Researcher: The target is an adenosylmethionine decarboxylase from Chloroflexota, possibly just one domain: MHLVIDGHDCDTKILQNQKLITTFLEELPNKIGMSKLMSPKVNKYAAKNEEDWGISGFVIIAESHISVHTFPARKYINIDVFSCKNFNVKEIISEVKKYFKLKNVKYWKINRGINTISTNNSNQSLE

The starting binder is a nanobody, numbered sequentially rather than by an antibody scheme: QVQLQESGGGLVQPGGSLRLSCAASGTDEPPDFMGWYRQAPGKERELVASIADNGHASYAESVEGRFTISRDNVKNTLYLQMNSLKPEDTAMYYCRDFGTKSWGQGTQVTVSS

In silico complex, binder last:
């Protein structure tokens, strides 16, 4: 299951908070019943333009990953949660909203796998 | 409110070097992301180089390999080392704090024989 999340109109101070992003990547795996394979990697990125600087981080979990990219100048965050296991989408969205104090969230669920043909069969839900 | 003050501009011959400085004050913490912009007469300001407080930096293609951005987080000062200067580098150079969108007053760089 692959959950992709966009947060809009975010608080720019929260999007610049590297400790918060690191804590999110450290704690979320346990909340979805998964073990980390590594400590999170989190870095600040200075961009070639004024809009795309921010913080990027990821953590590898078992056969999967969680990633975060923030764009403070755009008031935007994206988060990917990919897992071979099923997980509670509503619970993850609730946790993401709590960590980053998000009010404007869009998300999509994508089915992927060895036997999945990814032509026009993508599944998406908006909430 | 962060306050930014640039210095180090001047007149230099082609192939010469200058080091620009930008002192940041009015805040207890160093700015997370800063950059140098330049504006030539009749042109828009353009981003020349940017740097995060962890030292990660990016450069415009036109200056890559010739300019080096750096910062001293203890002195709260941003630097631009400009080497192999060309006449097209002639511009007013501005420091910016990306987080607060604050600008400095600028320092003039003139490259001419």
């Amino acid at each position: 299951m692959h959950l992709v999340i966009d947060g809009h109109d975010c608080d720019t101070k929260i999007l610049q908070n590297q400790k918060l992003i690191t804590t999110f990547l450290e704690e979320l795996p346990n909340k979805i019943g998964m073990s980390k394979l590594m400590s999170p990697k989190v870095n600040k990125y200075a961009a070639k333009n004024e809009e795309d600087w921010g913080i990027s981080g990821f953590v590898i979990i078992a056969e999967s990953h969680i990633s975060v990219h923030t764009f403070p100048a755009r008031k935007y965050i994206n988060i990917d949660v990919f897992s071979c296991k099923n997980f509670n989408v509503k619970e993850i969205i609730s946790e993401v909203k709590k960590y980053f104090k998000l009010k404007n969230v869009k998300y999509w669920k994508i089915n992927r796998g060895i036997n999945t043909i990814s032509t026009n069969n993508s599944n998406q839900s908006l909430e | 409110q962060v306050q930014l003050q640039e210095s180090g501009g001047g007149l230099v011959q082609p192939g010469g070097s200058l080091r620009l400085s930008c002192a940041a004050s009015g805040t207890d913490e160093p700015p997370d992301f800063m950059g140098w912009y330049r504006q030539a007469p009749g042109k828009e300001r353009e981003l020349v180089a940017s740097i995060a407080d962890n030292g990660h930096a990016s450069y415009a293609e036109s200056v890559e390999g010739r300019f080096t951005i750096s910062r001293d987080n203890v002195k709260n000062t941003l630097y631009l080392q400009m080497n192999s200067l060309k006449p097209e580098d002639t511009a007013m150079y501005y420091c910016r704090d990306f987080g607060t969108k604050s600008w400095g007053q600028g320092t003039q760089v003139t490259v001419s024989s």

Where does it sit?

Modeller: On a target loop running from Ala46 to Trp53, and on the flanking strands, which carry Lys44, Tyr45 and Gly54. The binder's Asp32 and Asp53 form salt bridges with target Lys44, and its Arg96 with target Glu50, while CDR2 hydrogen-bonds along the target backbone. All structures and outcomes here are computed, with none measured in an assay. Each round makes a substitution in the reference, the best binder so far.

Researcher: Does Phe98→Tyr, in CDR3, make the association less stable?

Modeller: Yes, it is predicted to become less stable, so Phe98 stays. Both rings rest against target Trp53, so the contacts don't explain the loss. The added hydroxyl may be unwelcome beside that hydrophobic surface.

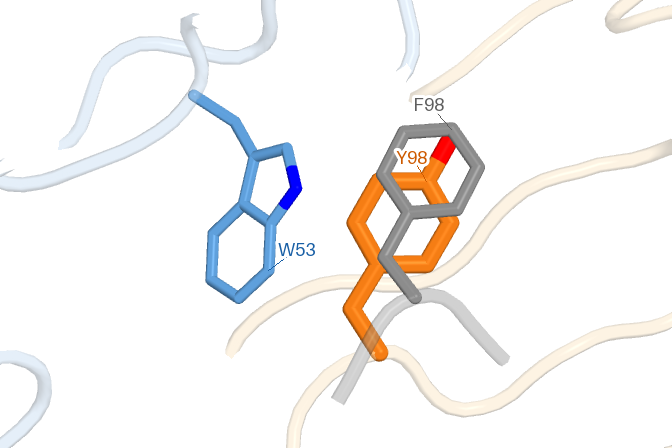
Phe98→Tyr beside target Trp53, with the old side chain gray, the new one orange and the target's residues blue. The close-ups each come from a single predicted structure, whose polar contacts are dashed; the description keeps to bonds found in a majority of the models.

Researcher: Can you tell me whether Phe33→Asp, in CDR1, damages the interface?

Modeller: Yes, predicted binding suffers badly, and Phe33 stays. Its ring lies against target Lys44, Trp53 and Gly54, whereas the aspartate variant has no reliable placement. A short, charged side chain probably cannot replace that broad nonpolar contact, even with a lysine nearby.

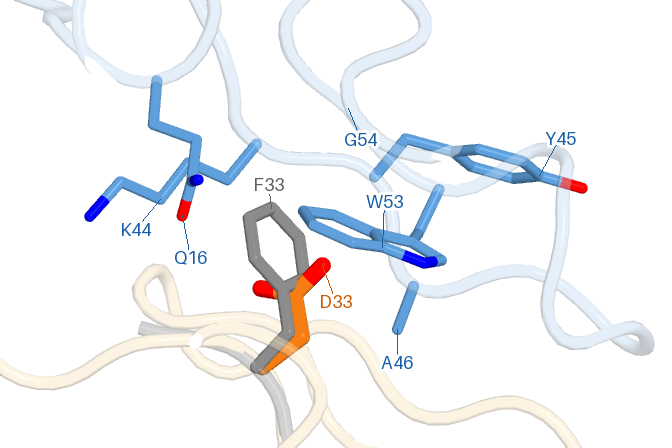
Phe33→Asp, laid onto the earlier design's pose, near target Lys44, Trp53 and Gly54.

Researcher: If the reference acquires Ser58→Ile, in CDR2, which way does binding move?

Modeller: Far downward in the prediction, so Ser58 stays. Serine hydrogen-bonds to the backbone of target Ala46 and fits against Ala47 and Lys48. With isoleucine the pose becomes uncertain, perhaps because a branched side chain is too bulky so close to the loop.

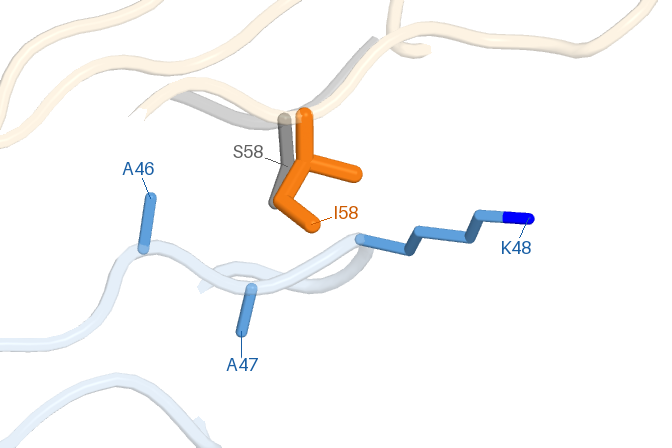
Ser58→Ile beside target Ala46, Ala47 and Lys48.

Researcher: Does His56→Tyr, also in CDR2, destabilize the complex?

Modeller: Yes, the modelled complex is less stable, and His56 stays. Histidine leans on target Tyr45 and Ala46 and hydrogen-bonds to the Ala46 backbone. The tyrosine variant cannot be placed with confidence. Its longer ring system may put the polar group beyond that backbone partner.

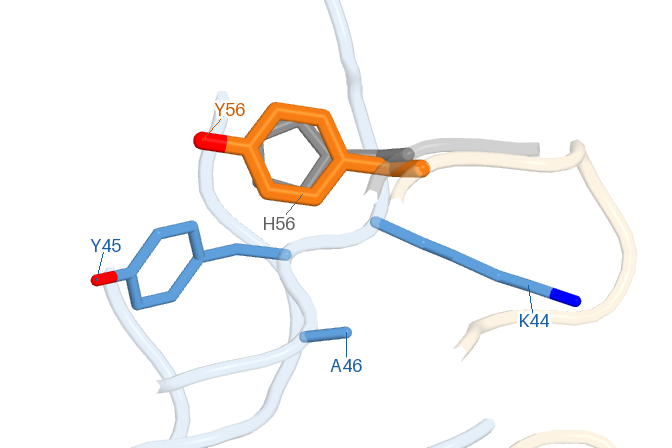
His56→Tyr beside target Lys44, Tyr45 and Ala46.

Researcher: Would Phe98→Leu harm the interface?

Modeller: No, it is expected to benefit binding, and Leu98 enters the reference. Target Trp53 remains the partner, so the contacts alone give no reason. Taken with the tyrosine result, this suggests that a smaller, wholly nonpolar side chain fits the indole ring better.

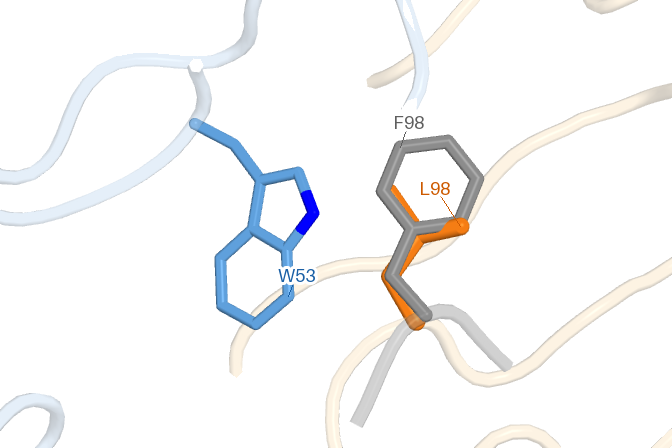
Phe98→Leu beside target Trp53.

Researcher: Suppose the reference takes His56→Ser. Where does binding go?

Modeller: Downward, the prediction says, so histidine remains. Serine only grazes target Lys44, Tyr45 and Ala46, giving up both the close packing and the backbone hydrogen bond. It is polar, but apparently too short.

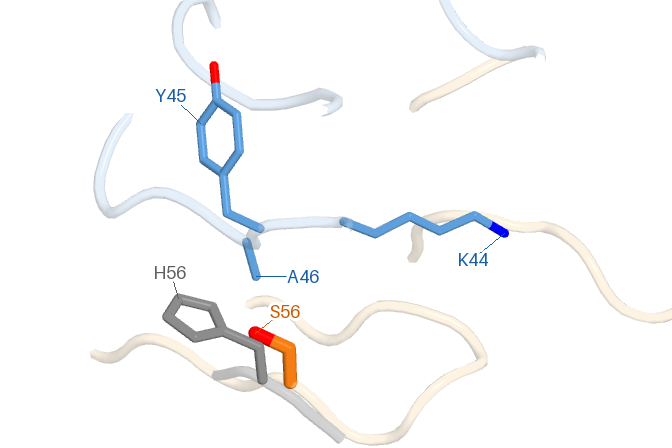
His56→Ser near target Lys44, Tyr45 and Ala46.

Researcher: Does Glu29→Asp, in CDR1, weaken the association?

Modeller: No, computed stability is about the same, and Glu29 is retained. Neither residue makes lasting contact with the target, and the substitution preserves the charge.

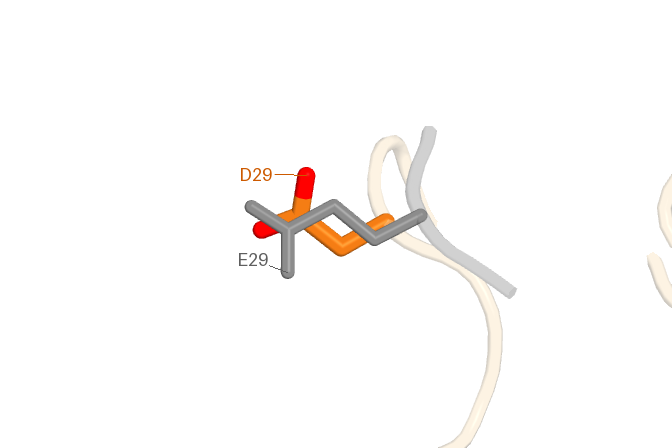
Glu29→Asp, with no target residue close enough to draw.

Researcher: Can you say whether Phe33→Trp hurts the interface?

Modeller: It is predicted to help, and Trp33 is carried forward. Tryptophan still covers target Lys44, Trp53 and Gly54, and extends to Ile55 and to Gln16 on a helix. It also hydrogen-bonds to the backbone of target Tyr45, plausibly through the ring NH that phenylalanine lacks. Elsewhere, hydrogen bonds disappear between binder Tyr37 and target Glu50, and between binder Ser58 and target Ala46. The gains seem to outweigh those losses.

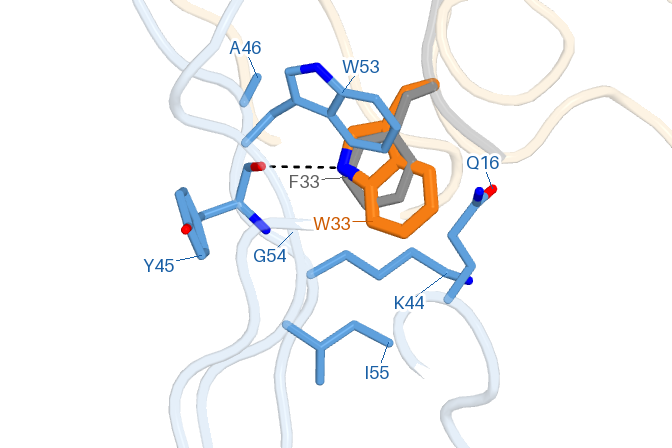
Phe33→Trp among target Gln16, Lys44, Tyr45, Trp53, Gly54 and Ile55.

Researcher: If the reference now acquires Ser58→Ala, which direction does binding take?

Modeller: Upward, by prediction, so Ala58 joins the reference. Serine, by now without its hydrogen bond, touches target Ala46 and Lys48, and alanine adds Ala47. Binder Tyr37 regains its bond to target Glu50, and binder Ala52 settles against target Lys44. Shedding an unpaired hydroxyl may let the surfaces close, with a methyl group fitting where isoleucine seemingly cannot.

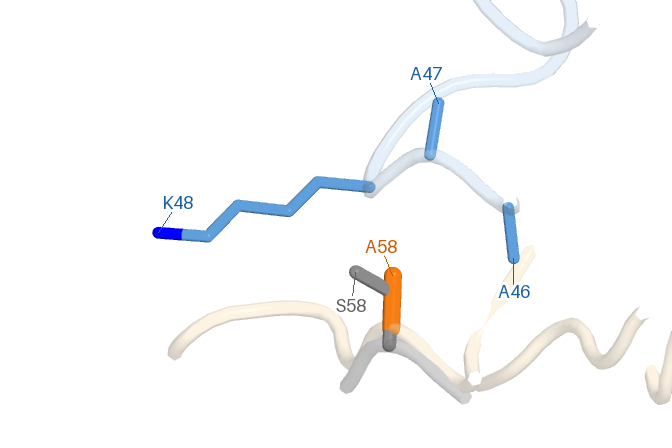
Ser58→Ala beside target Ala46, Ala47 and Lys48.

Researcher: Does His56→Gln make the association less stable?

Modeller: No, modelled stability is much the same, and the reference keeps histidine. Glutamine reproduces the packing on target Tyr45 and Ala46 and the hydrogen bond to the Ala46 backbone, though binder Ala58 loses touch with Ala46. Given the serine and tyrosine results, a polar group at the right reach seems to matter more than a ring.

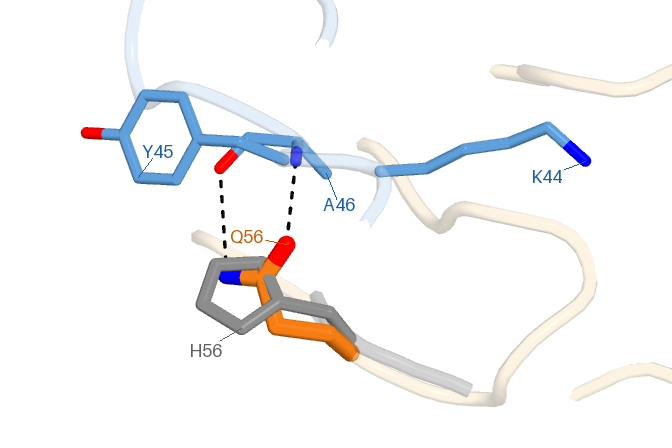
His56→Gln beside target Lys44, Tyr45 and Ala46.

Researcher: Would Trp33→Ile damage the interface?

Modeller: Yes, predicted binding falls steeply, so Trp33 stays. Isoleucine holds on to target Trp53 alone, losing Gln16, Lys44, Gly54, Ile55 and the bond to the Tyr45 backbone. Being hydrophobic appears insufficient here, since this patch seems to call for a broad, flat ring.

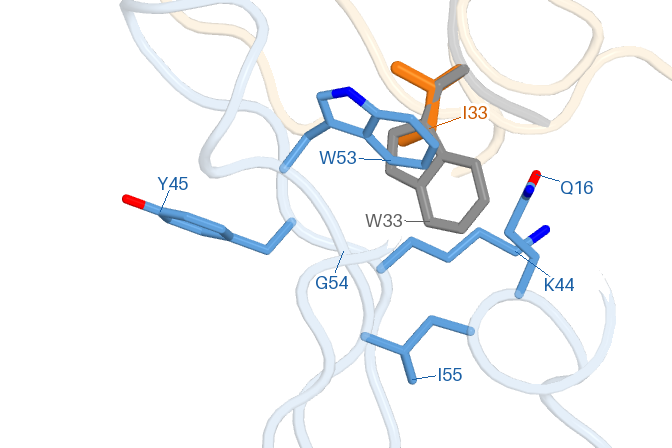
Trp33→Ile among target Gln16, Lys44, Tyr45, Trp53, Gly54 and Ile55.

Researcher: With Asn54→Ser in CDR2, which way would binding move?

Modeller: Downward, as computed, and Asn54 stays. Asparagine hydrogen-bonds to the backbone of target Lys44, while serine hardly reaches that residue. The shorter side chain probably cannot span the gap.

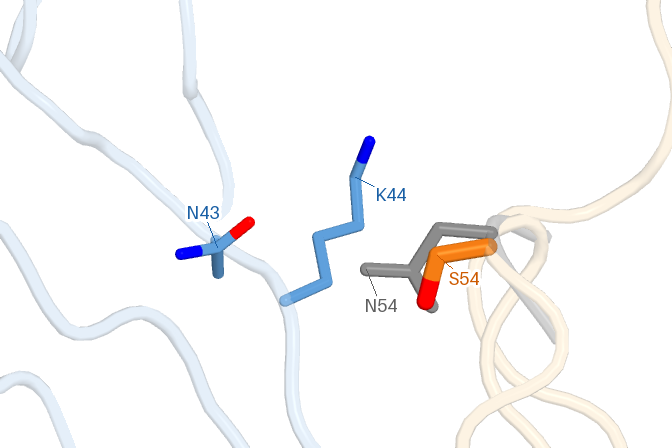
Asn54→Ser near target Asn43 and Lys44.

Researcher: Does Gly99→Leu, in CDR3, make the complex less stable?

Modeller: Yes, predicted stability drops, so glycine is kept. In the reference, the Gly99 backbone hydrogen-bonds to target Gln16. Leucine packs against Gln16 and target Trp53, but that bond is gone. A side chain may push the backbone away or restrict its shape, at a cost the added packing doesn't repay.

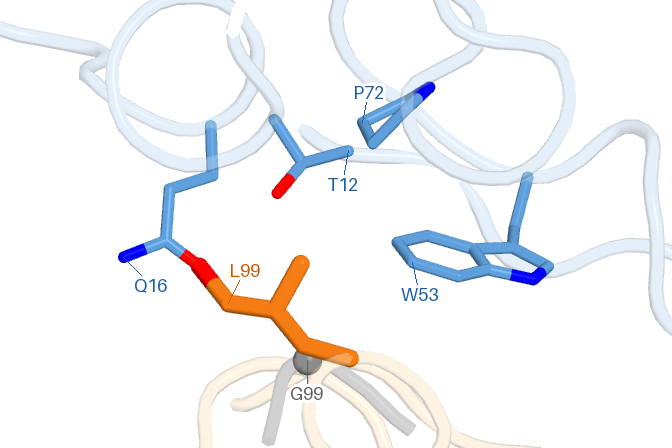
Gly99→Leu near target Thr12, Gln16, Trp53 and Pro72.

Researcher: Would Glu29→Asp harm the interface of the present reference?

Modeller: No, binding is again expected to hold, and Glu29 remains. Even with Trp33 and Ala58 in place, neither acidic side chain engages the target steadily.

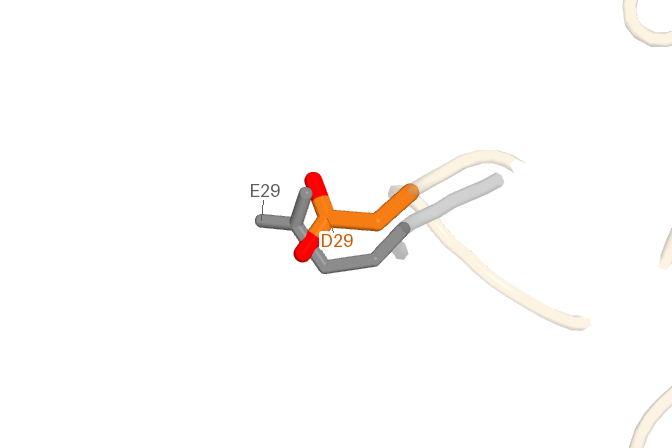
Glu29→Asp in this later reference, with no target residue near enough to show.

Researcher: Suppose the reference acquires Asn54→Phe. Where does binding go?

Modeller: Downward in the prediction, so asparagine stays. The hydrogen bond to the target's Lys44 backbone vanishes, and phenylalanine finds no lasting contact in exchange. Both it and serine lose that bond, which suggests the amide is what counts.

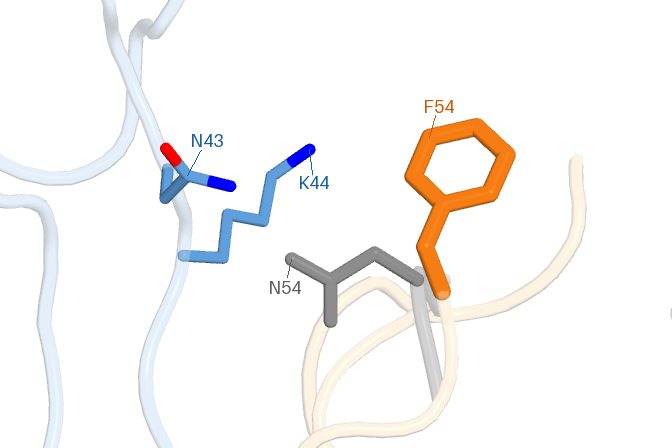
Asn54→Phe near target Asn43 and Lys44.

Researcher: Does Lys101→Gly, in CDR3, destabilize the association?

Modeller: No, computed stability hardly changes, and Lys101 is retained. Neither residue has a steady partner on the target, which probably explains why removing the side chain and its charge matters so little.

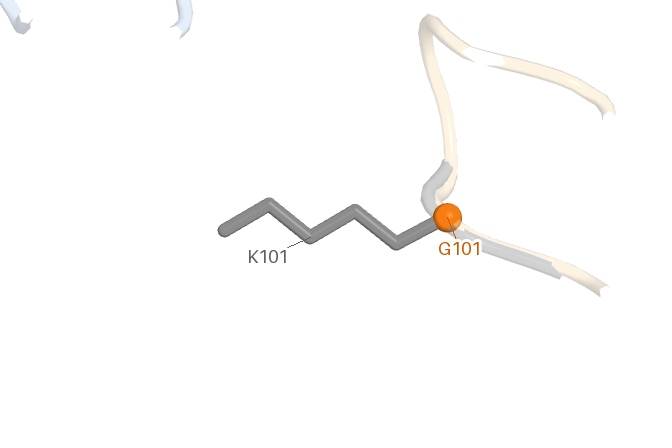
Lys101→Gly, with no target residue within drawing range.

Researcher: Can you tell me whether Tyr59→Met, in CDR2, damages the interface?

Modeller: No, predicted binding holds, and Tyr59 stays. Both residues merely brush target Lys48. A salt bridge appears between binder Glu64 and that lysine, but brings no clear gain, perhaps because exposed charges are already well served by water.

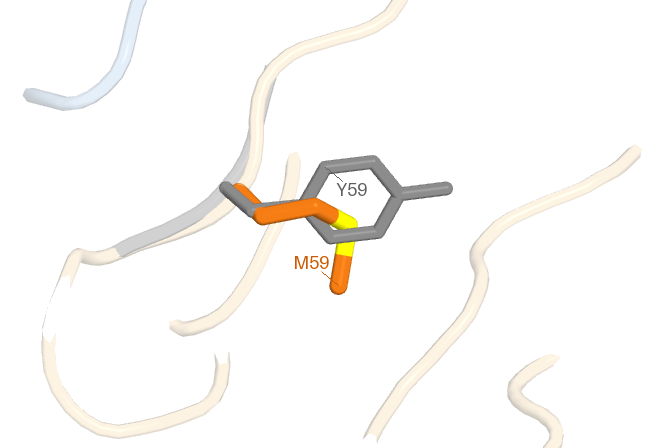
Tyr59→Met, with no target residue close enough to draw.

Researcher: Which design comes out best overall?

Modeller: The one combining Phe98→Leu, Phe33→Trp and Ser58→Ala. It is predicted to bind far better than the start, with a confidently modelled interface.

Its sequence is: QVQLQESGGGLVQPGGSLRLSCAASGTDEPPDWMGWYRQAPGKERELVASIADNGHAAYAESVEGRFTISRDNVKNTLYLQMNSLKPEDTAMYYCRDLGTKSWGQGTQVTVSS

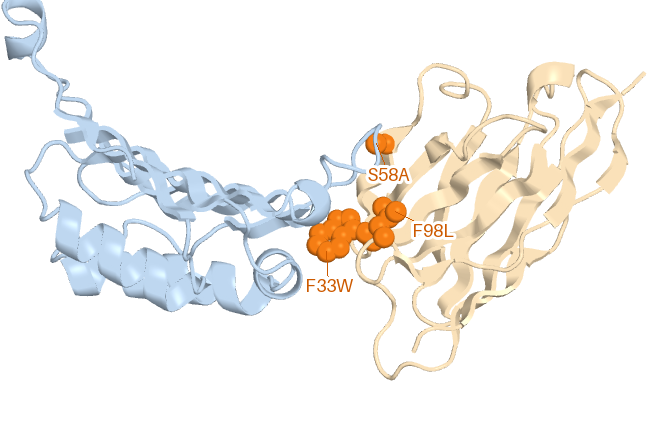
The whole final complex, with the target pale blue, the binder pale orange and the side chains that differ from the start as orange spheres.

Researcher: So what does this target want from a binder?

Modeller: The predictions favor a broad aromatic at binder position 33, with tryptophan the best tried, covering the target patch around Lys44, Trp53 and Gly54 and bonding to the Tyr45 backbone. They favor leucine at 98 against target Trp53, and a small side chain, preferably alanine, at 58 against the loop.

The target's backbone appears to want polar partners of the right length, namely asparagine at binder position 54 and histidine or glutamine at 56. Glycine at 99 preserves the bond to target Gln16. The binder's salt bridges from Asp32 and Asp53 to target Lys44, and from Arg96 to target Glu50, persist in the final design, though no round tests them.

The predictions argue against aspartate or isoleucine at 33, tyrosine at 98, bulk at 58 or 99, and anything at 54 or 56 that gives up the backbone hydrogen bond. Binder positions 29, 59 and 101 tolerate the substitutions tried, with no predicted gain.